Mutating a minibinder against a Pseudoalteromonas flagellar biogenesis protein

The target was a flagellar biogenesis protein from Pseudoalteromonas, or possibly one domain of it.

Target sequence: MDKTVELCVQQLTAQITSLEALTQLLDEELDALSARNGEGLKDIARQKITFLNSIQKTDKDLSTYPKELFQNPDVMPLTEQIELLLIKCKNKNEVNAKAAHLAHMTVRELKEILIGRPMSTTYTEEGNVVENVGEIVKNLKA

Starting binder: NDDDDDEDLTPAEKMFKRMRKFDKKTRKNAIFALMISEQFENPDPEKLQKLLKEFEELEKEEQ

Predicted complex (target, then binder):
């Protein structure tokens, strides 16, 4: 095996390992979002950045090889594996981004209630009822 | 033809292009997750504003 090909294979293998680890971090991130685990999210975010920095360095090094090197039968399967991993990570990123946005909207809405204005039911109890005039409040428990 | 799927690109060139997009998206998501983590634990408005600024910068780079 050519020395240059051997080095390229080693770098692609390292990328695969890093992307596989990142796939696991993305699964853990969704779990942390669902559990409202803030410390877990911080730790996962730091680990993601560390892996991304390593991946970016290796990606830059790989881009300096002659383009025909990637047609080598020892190299091409690794590039295909990396593409599949990137698609997988992209899909998990999209799921996690939606979960994070929903969590953010929920927290922001609660802050507005606690800091800004009372809810309508608070206004009703304060100004209107002793209870229960329109009765939709009584049915809110259903 | 006019999306990110350029038929003139080799498989390796497509991999490199996907990697750069993946890197930007994942960094943006990591910053947003840090914002969310602060909201879950002990909200600090100054720290939240700093993270929001970083997130908005990364969103502009995706354009």
């Amino acid at each position: 095996m050519d020395k240059t090909v051997e080095l390229c294979v080693q770098q692609l293998t390292a990328q695969i390992t890093s992307l596989e680890a990142l796939t696991q971090l993305l699964d853990e991130e969704l779990d942390a979002l669902s559990a409202r685990n803030g410390e877990g999210l911080k730790d996962i975010a730091r680990q993601k950045i560390t892996f991304l920095n390593s991946i970016q360095k290796t990606d830059k090094d790989l881009s300096t090889y002659p383009k025909e090197l990637f047609q080598n039968p020892d190299v091409m399967p690794l590039t295909e594996q990396i593409e599949l991993l990137l698609i997988k990570c992209k899909n998990k990123n999209e799921v996690n981004a939606k979960a994070a946005h929903l969590a953010h909207m929920t927290v922001r809405e609660l802050k507005e209630i606690l800091i800004g204005r009372p809810m309508s039911t608070t206004y009703t109890e304060e100004g209107n009822v002793v209870e229960n005039v329109g009765e939709i409040v009584k049915n809110l428990k259903a | 033809n006019d999306d990110d799927d350029d038929e003139d690109l080799t498989p390796a060139e497509k991999m490199f292009k996907r990697m750069r997009k993946f890197d930007k998206k994942t960094r943006k998501n990591a910053i947003f997750a840090l914002m969310i983590s602060e909201q879950f634990e002990n909200p600090d408005p100054e720290k939240l504003q700093k993270l929001l600024k970083e997130f908005e910068e990364l969103e502009k780079e995706e354009q």

Nothing here was measured; the structures and all effects on binding were predicted by a model.

The first design changed binder Met15 to Phe and Thr26 to Ile. Met15 had rested against target Leu12, Thr79 and Ile82, while Thr26 touched target Leu52 and hydrogen-bonded to Asn93. Incorporating both was not predicted to alter affinity, so the starting binder remained the working design. Phe15 exchanged target Leu12 for Glu83, and Ile26 reached target Leu22 but gave up the hydrogen bond, so gains and losses may have cancelled.

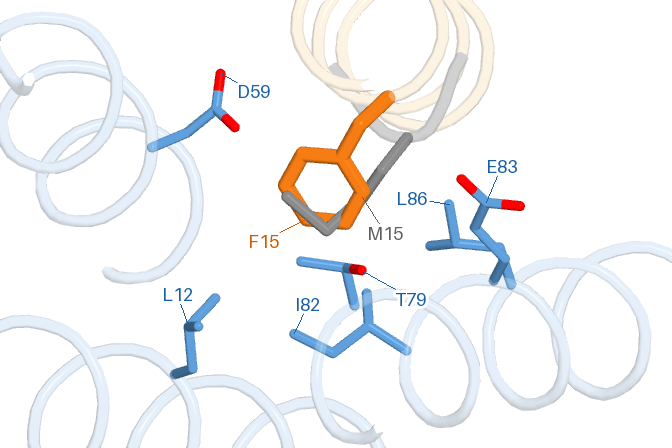
Met15 to Phe, with the old side chain gray, the new one orange, and target residues including Leu12, Thr79, Ile82 and Glu83 blue. In every panel, a dashed line is a polar contact in that particular model; the text goes by what most predictions agree on, which may be fewer bonds.

Next came Glu13 to Met and Arg27 to Ala. Glu13 had formed a salt bridge with target Lys67, and Arg27 lay against target Leu52 while hydrogen-bonding to Asn53. The predicted call was sharply reduced binding. The binder could not be placed reliably, perhaps because neither replacement could keep those polar links.

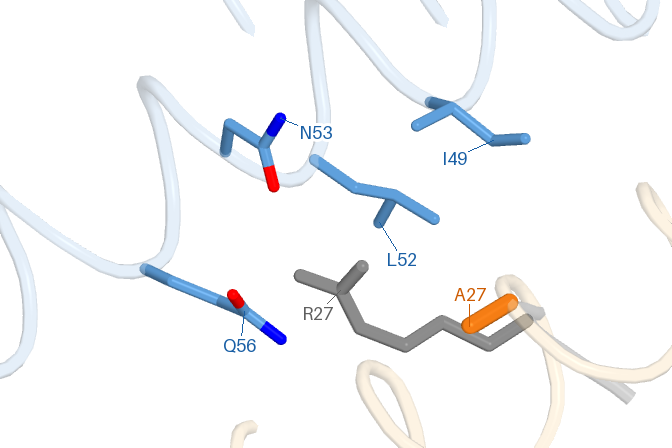
Arg27 to Ala, near target Leu52 and Asn53.

The third design combined Met19 to Lys with Glu41 to Met. Met19 had touched target Ile55, Asp59 and Leu86, while Glu41 hydrogen-bonded to the backbone of target Glu39, close to its negative side chain. Relative to the working design, modelled complex formation seemed unaffected, and neither mutation was kept. Lys19 gained a salt bridge to target Asp59 and a hydrogen bond to Gln15, while Met41 shed both the charge repulsion and the backbone bond.

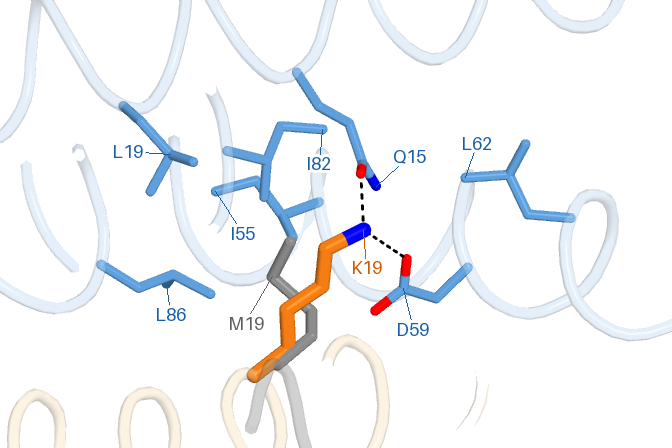
Met19 to Lys, near target Gln15, Asp59 and Leu86.

Arg27 to Met came with Gln39 to Phe, replacing side chains that hydrogen-bonded to target Asn53 and His104, respectively. With this pair, the predicted complex weakened greatly, and no dependable binding arrangement emerged. A second loss involving Arg27 suggested that its polar tip mattered, though Phe39 could also have been responsible.

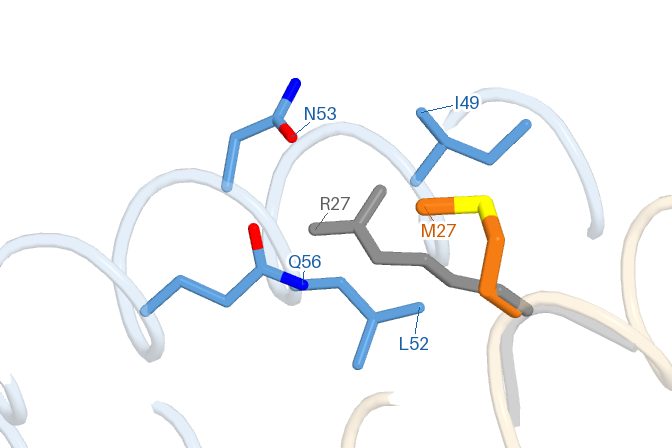
Arg27 to Met, beside target Ile49, Leu52, Asn53 and Gln56.

Met15 to Phe returned alongside Phe40 to Glu. Met15 sat by target Leu12, Thr79 and Ile82, and Phe40 covered target Arg36, Gly38, Leu41, Ala103 and Val107. Incorporating the two was predicted to boost affinity, and this became the working design. Phe15 kept methionine's partners and added target Glu83, whereas Glu40 only grazed target Arg36 and Gly38. The ring may have filled its patch better, and an acid may have suited the nearby arginine, but neither mutation was tested alone.

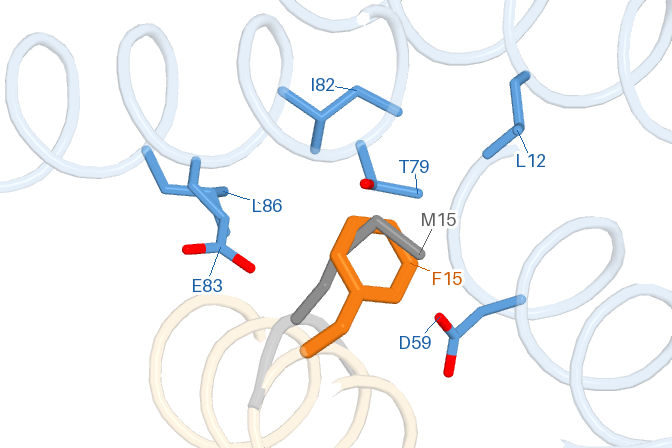
Met15 to Phe, among target Leu12, Thr79, Ile82 and Glu83.

On that background, the next design made Ala12 to Ile and Gln39 to Met. Ala12 had contacted target Lys67 and Phe70, and Gln39 now just brushed target Val107. The prediction was no real change in binding. Ile12 kept the same neighbors and Met39 reached target Leu110 and Ile113, but the added nonpolar contact was not enough to get them adopted.

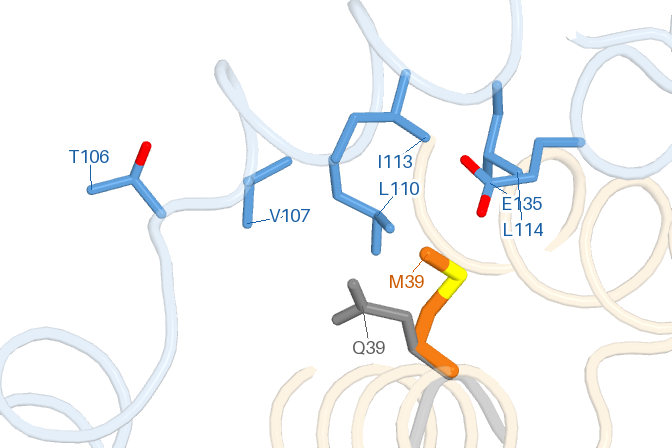
Gln39 to Met, near target Val107, Leu110 and Ile113.

Glu41 to Gln was paired with Gln49 to Arg. Glu41 sat near target Glu39, bonded to its backbone, and bridged to target Lys42; Gln49 leaned on target Leu114. Compared with the working design, predicted complex formation was about the same. Gln41 lay against target Gly38 and Glu39, and Arg49 scarcely reached Leu114. Relief of repulsion may have offset the lost polar bonds.

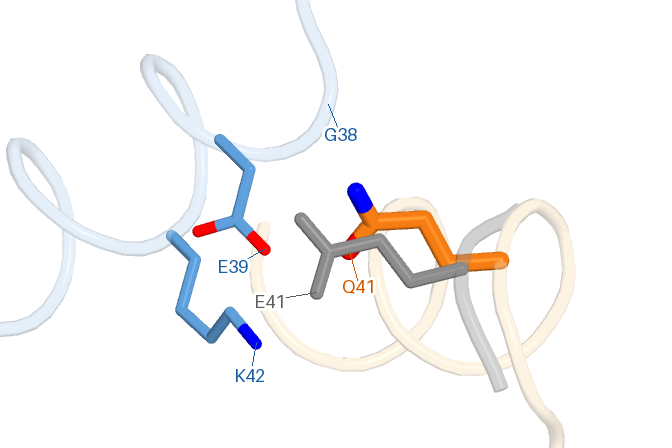
Glu41 to Gln, beside target Gly38, Glu39 and Lys42.

Another design changed binder Thr26 to Tyr and Leu52 to Gln. The threonine had contacted target Leu52 and Asn93, and the binder's own Leu52, on its third helix, touched target Lys111. Owing to these mutations, the modelled complex became far weaker, with no trustworthy placement. Tyrosine may have been too bulky, or glutamine too polar to replace leucine.

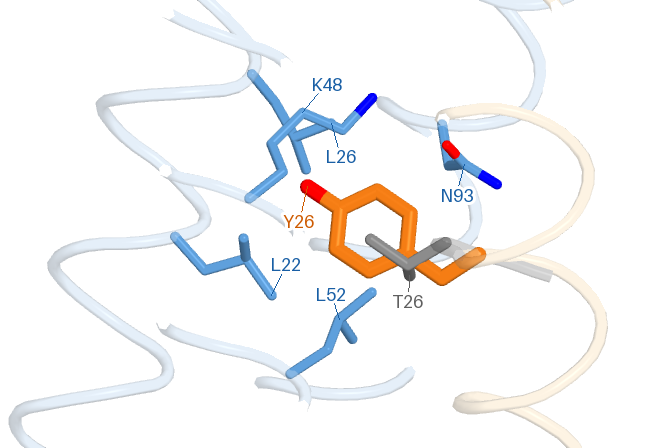
Thr26 to Tyr, near target Leu22, Lys48, Leu52 and Asn93.

Arg27 to Tyr and Ser37 to His followed. Arg27 had engaged target Leu52 and Asn53, while Ser37 hydrogen-bonded to the backbone of target Gly38. Incorporating them was expected to reduce affinity severely. The structure was too uncertain to read, but histidine plausibly crowded a spot that fitted serine, and the arginine was again missing.

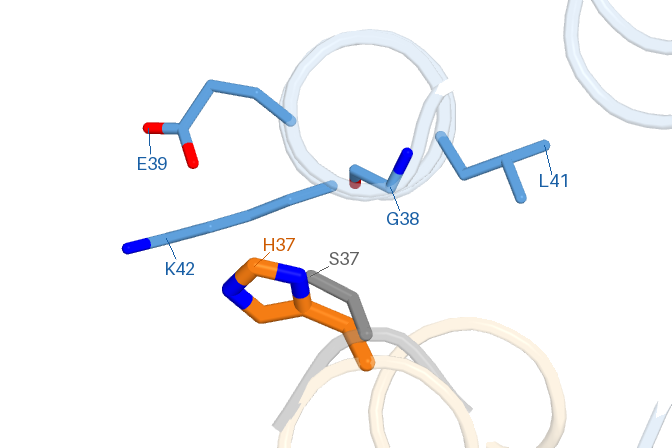
Ser37 to His, by target Gly38 and Lys42.

Met19 to Lys was then combined with Thr26 to Ile. Met19 had lain against target Asp59 and Leu86, and Thr26 against target Leu52 and Asn93. The predicted call was enhanced binding, and both were carried forward. Lys19 formed a salt bridge with target Asp59 and a hydrogen bond with Gln15, while Ile26 nestled among target Leu22, Lys48, Leu52 and Asn93. Matching a charge and extending nonpolar packing probably helped. Each mutation had earlier appeared in a neutral pair, so the benefit seemed to depend on context.

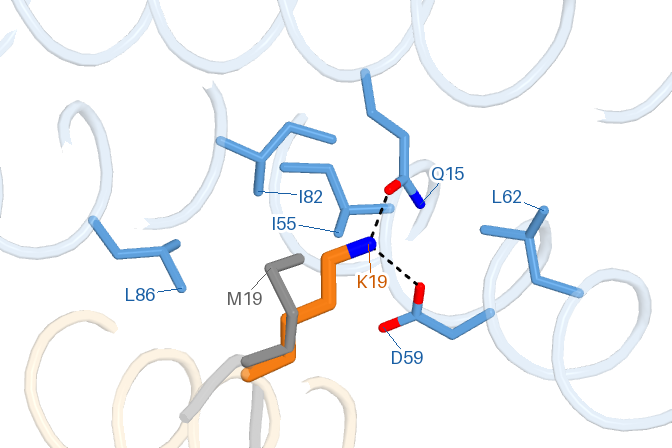
Met19 to Lys, with target Gln15, Ile55, Asp59 and Leu86.

The next design carried Ala33 to Ile and Gln39 to Met. Ala33 had only skimmed target Glu29, Leu41 and Ala45, and Gln39 now rested on target Leu110. Relative to the new working design, computed complex formation seemed unchanged. Ile33 settled against target Leu41 and Ala45, and Met39 moved to target Leu140. Binder Asn29 lost its bond to the backbone of target Asn93, possibly offsetting the new packing.

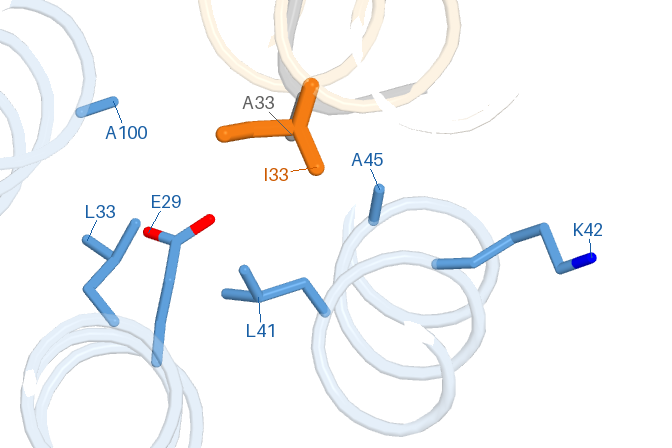
Ala33 to Ile, near target Glu29, Leu41 and Ala45.

Ala12 to Ile was tried with Phe55 to Tyr, at positions touching target Lys67 and Phe70, and target Val107, respectively. The predicted complex held together much as before. Both larger side chains kept the same partners, which suggested that the extra bulk found little to do.

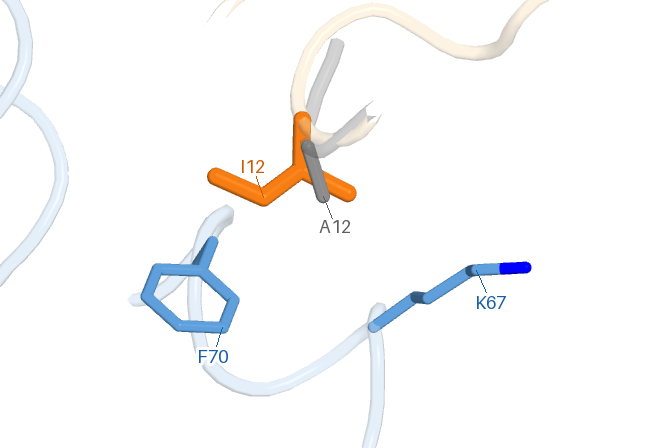
Ala12 to Ile, beside target Lys67 and Phe70.

Gln39 to Met was next joined by Gln49 to Arg. Gln39 had contacted target Leu110, and Gln49 hardly reached target Leu114. Incorporating these was predicted to leave affinity about level. Met39 spread across target Met105, Leu110, Ile113 and Leu140, while Arg49 stayed marginal. The contacts did not explain why the broader packing brought no gain.

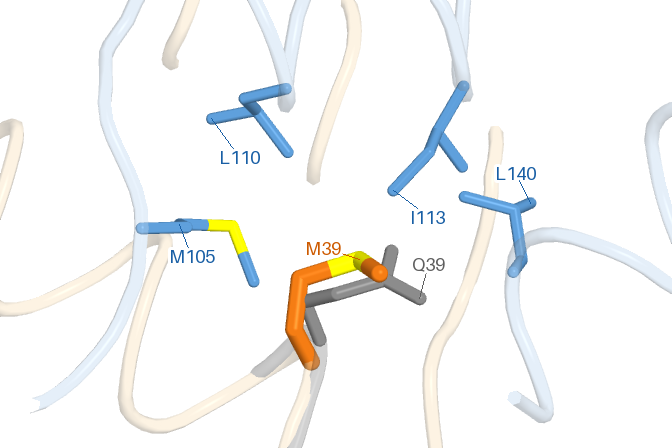
Gln39 to Met, among target Met105, Leu110, Ile113 and Leu140.

Ala12 to Ile and Gln39 to Met were then repeated on the current background, where Ala12 met target Lys67 and Phe70 and Gln39 met target Leu110. The computed verdict was that they did essentially nothing to binding. Neither found a new partner, and both positions looked tolerant of these swaps.

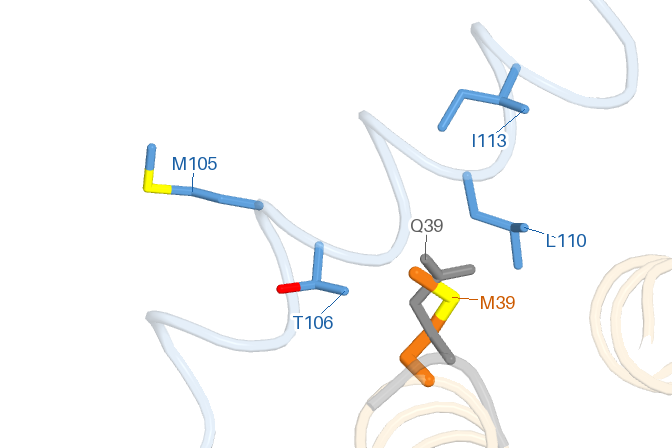
Gln39 to Met, near target Met105, Thr106, Leu110 and Ile113.

Leu34 to Phe and Met35 to Pro altered neighbors in the binder's second helix. Leu34 had pressed against target Lys42 and Ala45, and Met35 against target Leu110. Relative to the working design, the pair was predicted to strongly disfavor complex formation. The binder shifted, both new residues made only glancing contact, and backbone hydrogen bonds involving target Asn93 disappeared. Proline lacks the amide hydrogen a helix relies on, making it the likelier culprit.

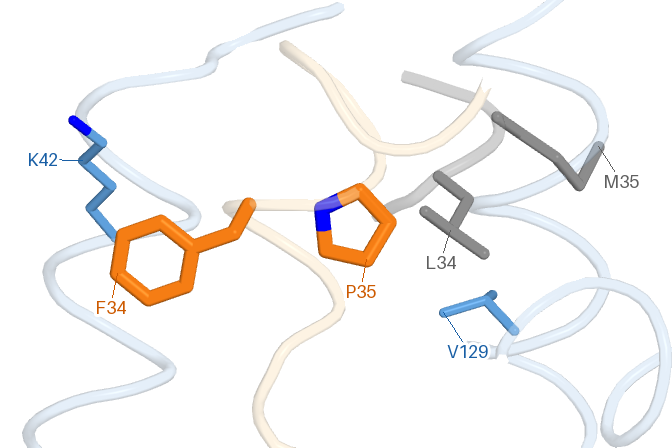
Leu34 to Phe and Met35 to Pro, with target Lys42 and Val129 and the old binder overlaid on the new pose.

Binder Lys19 to Glu came with Leu52 to Phe. Lys19 had bonded to target Asp59 and Gln15, and the leucine lay on target Lys111 and Leu114. With these mutations, the modelled complex weakened greatly. Phe52 kept the same partners and Glu19 still bonded to Gln15, but it now faced Asp59 with a like charge, the most likely cause.

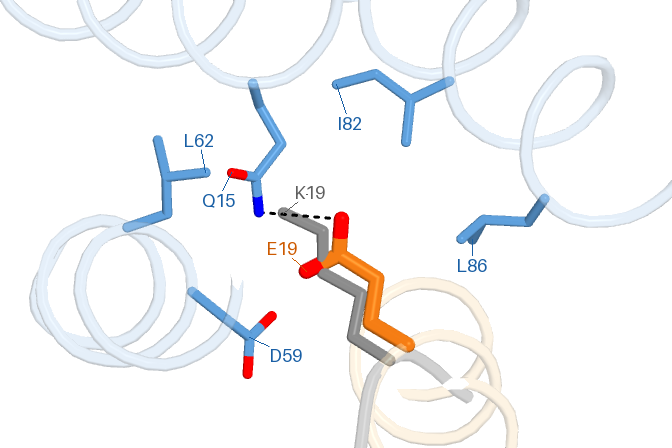
Lys19 to Glu, near target Gln15 and Asp59.

In the binder's third helix, Leu52 to Pro was combined with Lys60 to Met. The leucine had touched target Lys111 and Leu114, while Lys60 had no consistent partner. Incorporating both was predicted to reduce affinity. Neither new residue held on to the target, and the binder moved, losing hydrogen bonds to the backbones of target Asn93 and Gly38. Proline may have distorted the helix as well as removing leucine's packing.

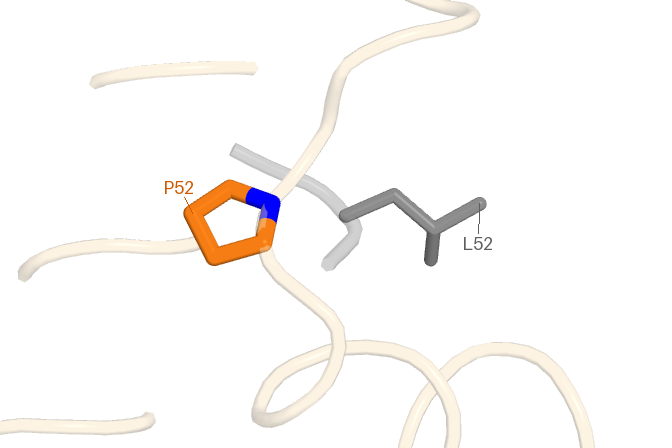
Binder Leu52 to Pro, with the old binder overlaid on the new pose and no target residue near enough to draw.

Ile36 to Val was paired with Glu59 to Tyr. Ile36 had rested on target His104, and Glu59 lightly touched target Lys111. The predicted call was reduced binding. Val36 still met His104 and Tyr59 found no stable contact, while binder Ser37 lost target Gly38 and binder Gln39 lost target Leu110. The shorter valine may have loosened that stretch of helix.

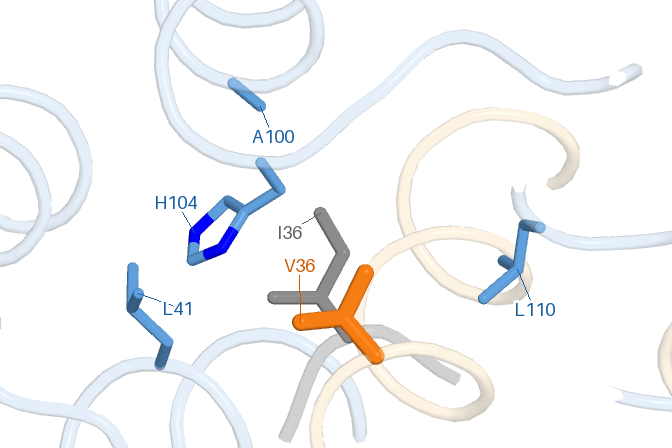
Ile36 to Val, near target Leu41, Ala100, His104 and Leu110.

Phe15 to Arg was tried with Lys25 to Val. Phe15 had sat among target Leu12, Thr79, Ile82 and Glu83, and Lys25 lay along target Lys90. Against the working design, modelled complex formation seemed far less favorable. Arg15 kept only Glu83, and Val25 lost Lys90 but retained its backbone bond to target Asn93. A charged group probably suited the largely nonpolar patch poorly, even with an acid nearby.

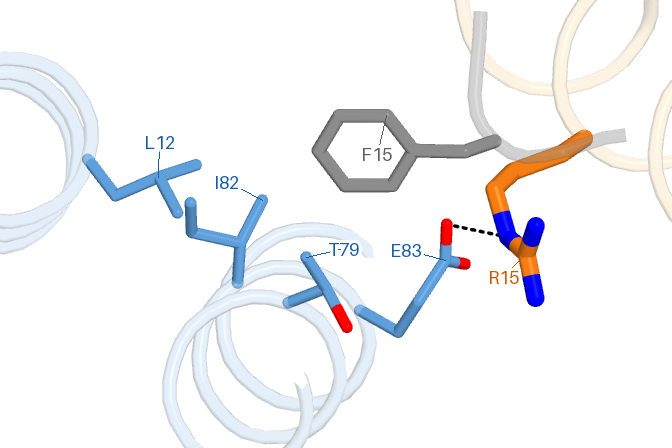
Phe15 to Arg, with target Leu12, Thr79, Ile82 and Glu83.

The best design overall carried Met15 to Phe, Met19 to Lys, Thr26 to Ile and Phe40 to Glu. It was predicted to bind far better than the start, with a confidently modelled interface in which Glu40 now formed a salt bridge with target Arg36 and a hydrogen bond with His104.

Final binder: NDDDDDEDLTPAEKFFKRKRKFDKKIRKNAIFALMISEQEENPDPEKLQKLLKEFEELEKEEQ

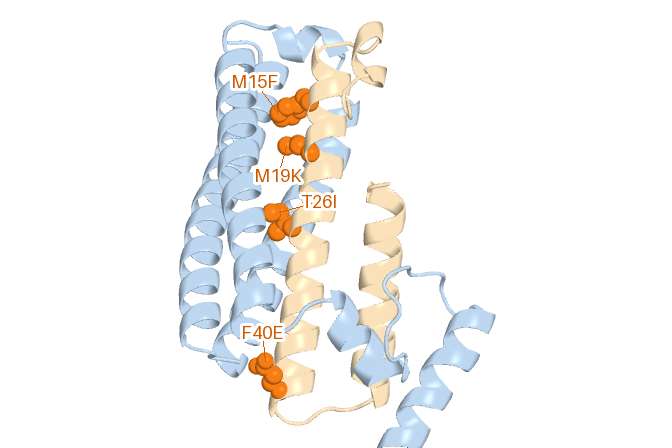
The final complex, with the target pale blue, the binder pale orange and the mutated side chains as orange spheres.

For this target, the predictions favored an intact second helix carrying most of the interface, supported by third-helix residues such as binder Leu52 against target Lys111 and Leu114. Nonpolar side chains suited binder position 15 (Phe, by target Leu12 and Ile82) and position 26 (Ile, by target Leu22 and Leu52). Binder Phe16, Phe22 and Phe32 also packed broadly, though they were never varied. The favored polar pairings were binder Lys19 with target Asp59, Glu40 with target Arg36, and Arg27 with target Asn53; every design that replaced Arg27 fared far worse.

Because mutations came in pairs, the individual warnings remained inferences. The predictions argued against an acid at binder position 19, arginine at 15, proline in either contacting helix, bulky rings at 26 or 37, and shortening Ile36. Extra nonpolar bulk from Ile12, Ile33 or Met39 brought no predicted benefit.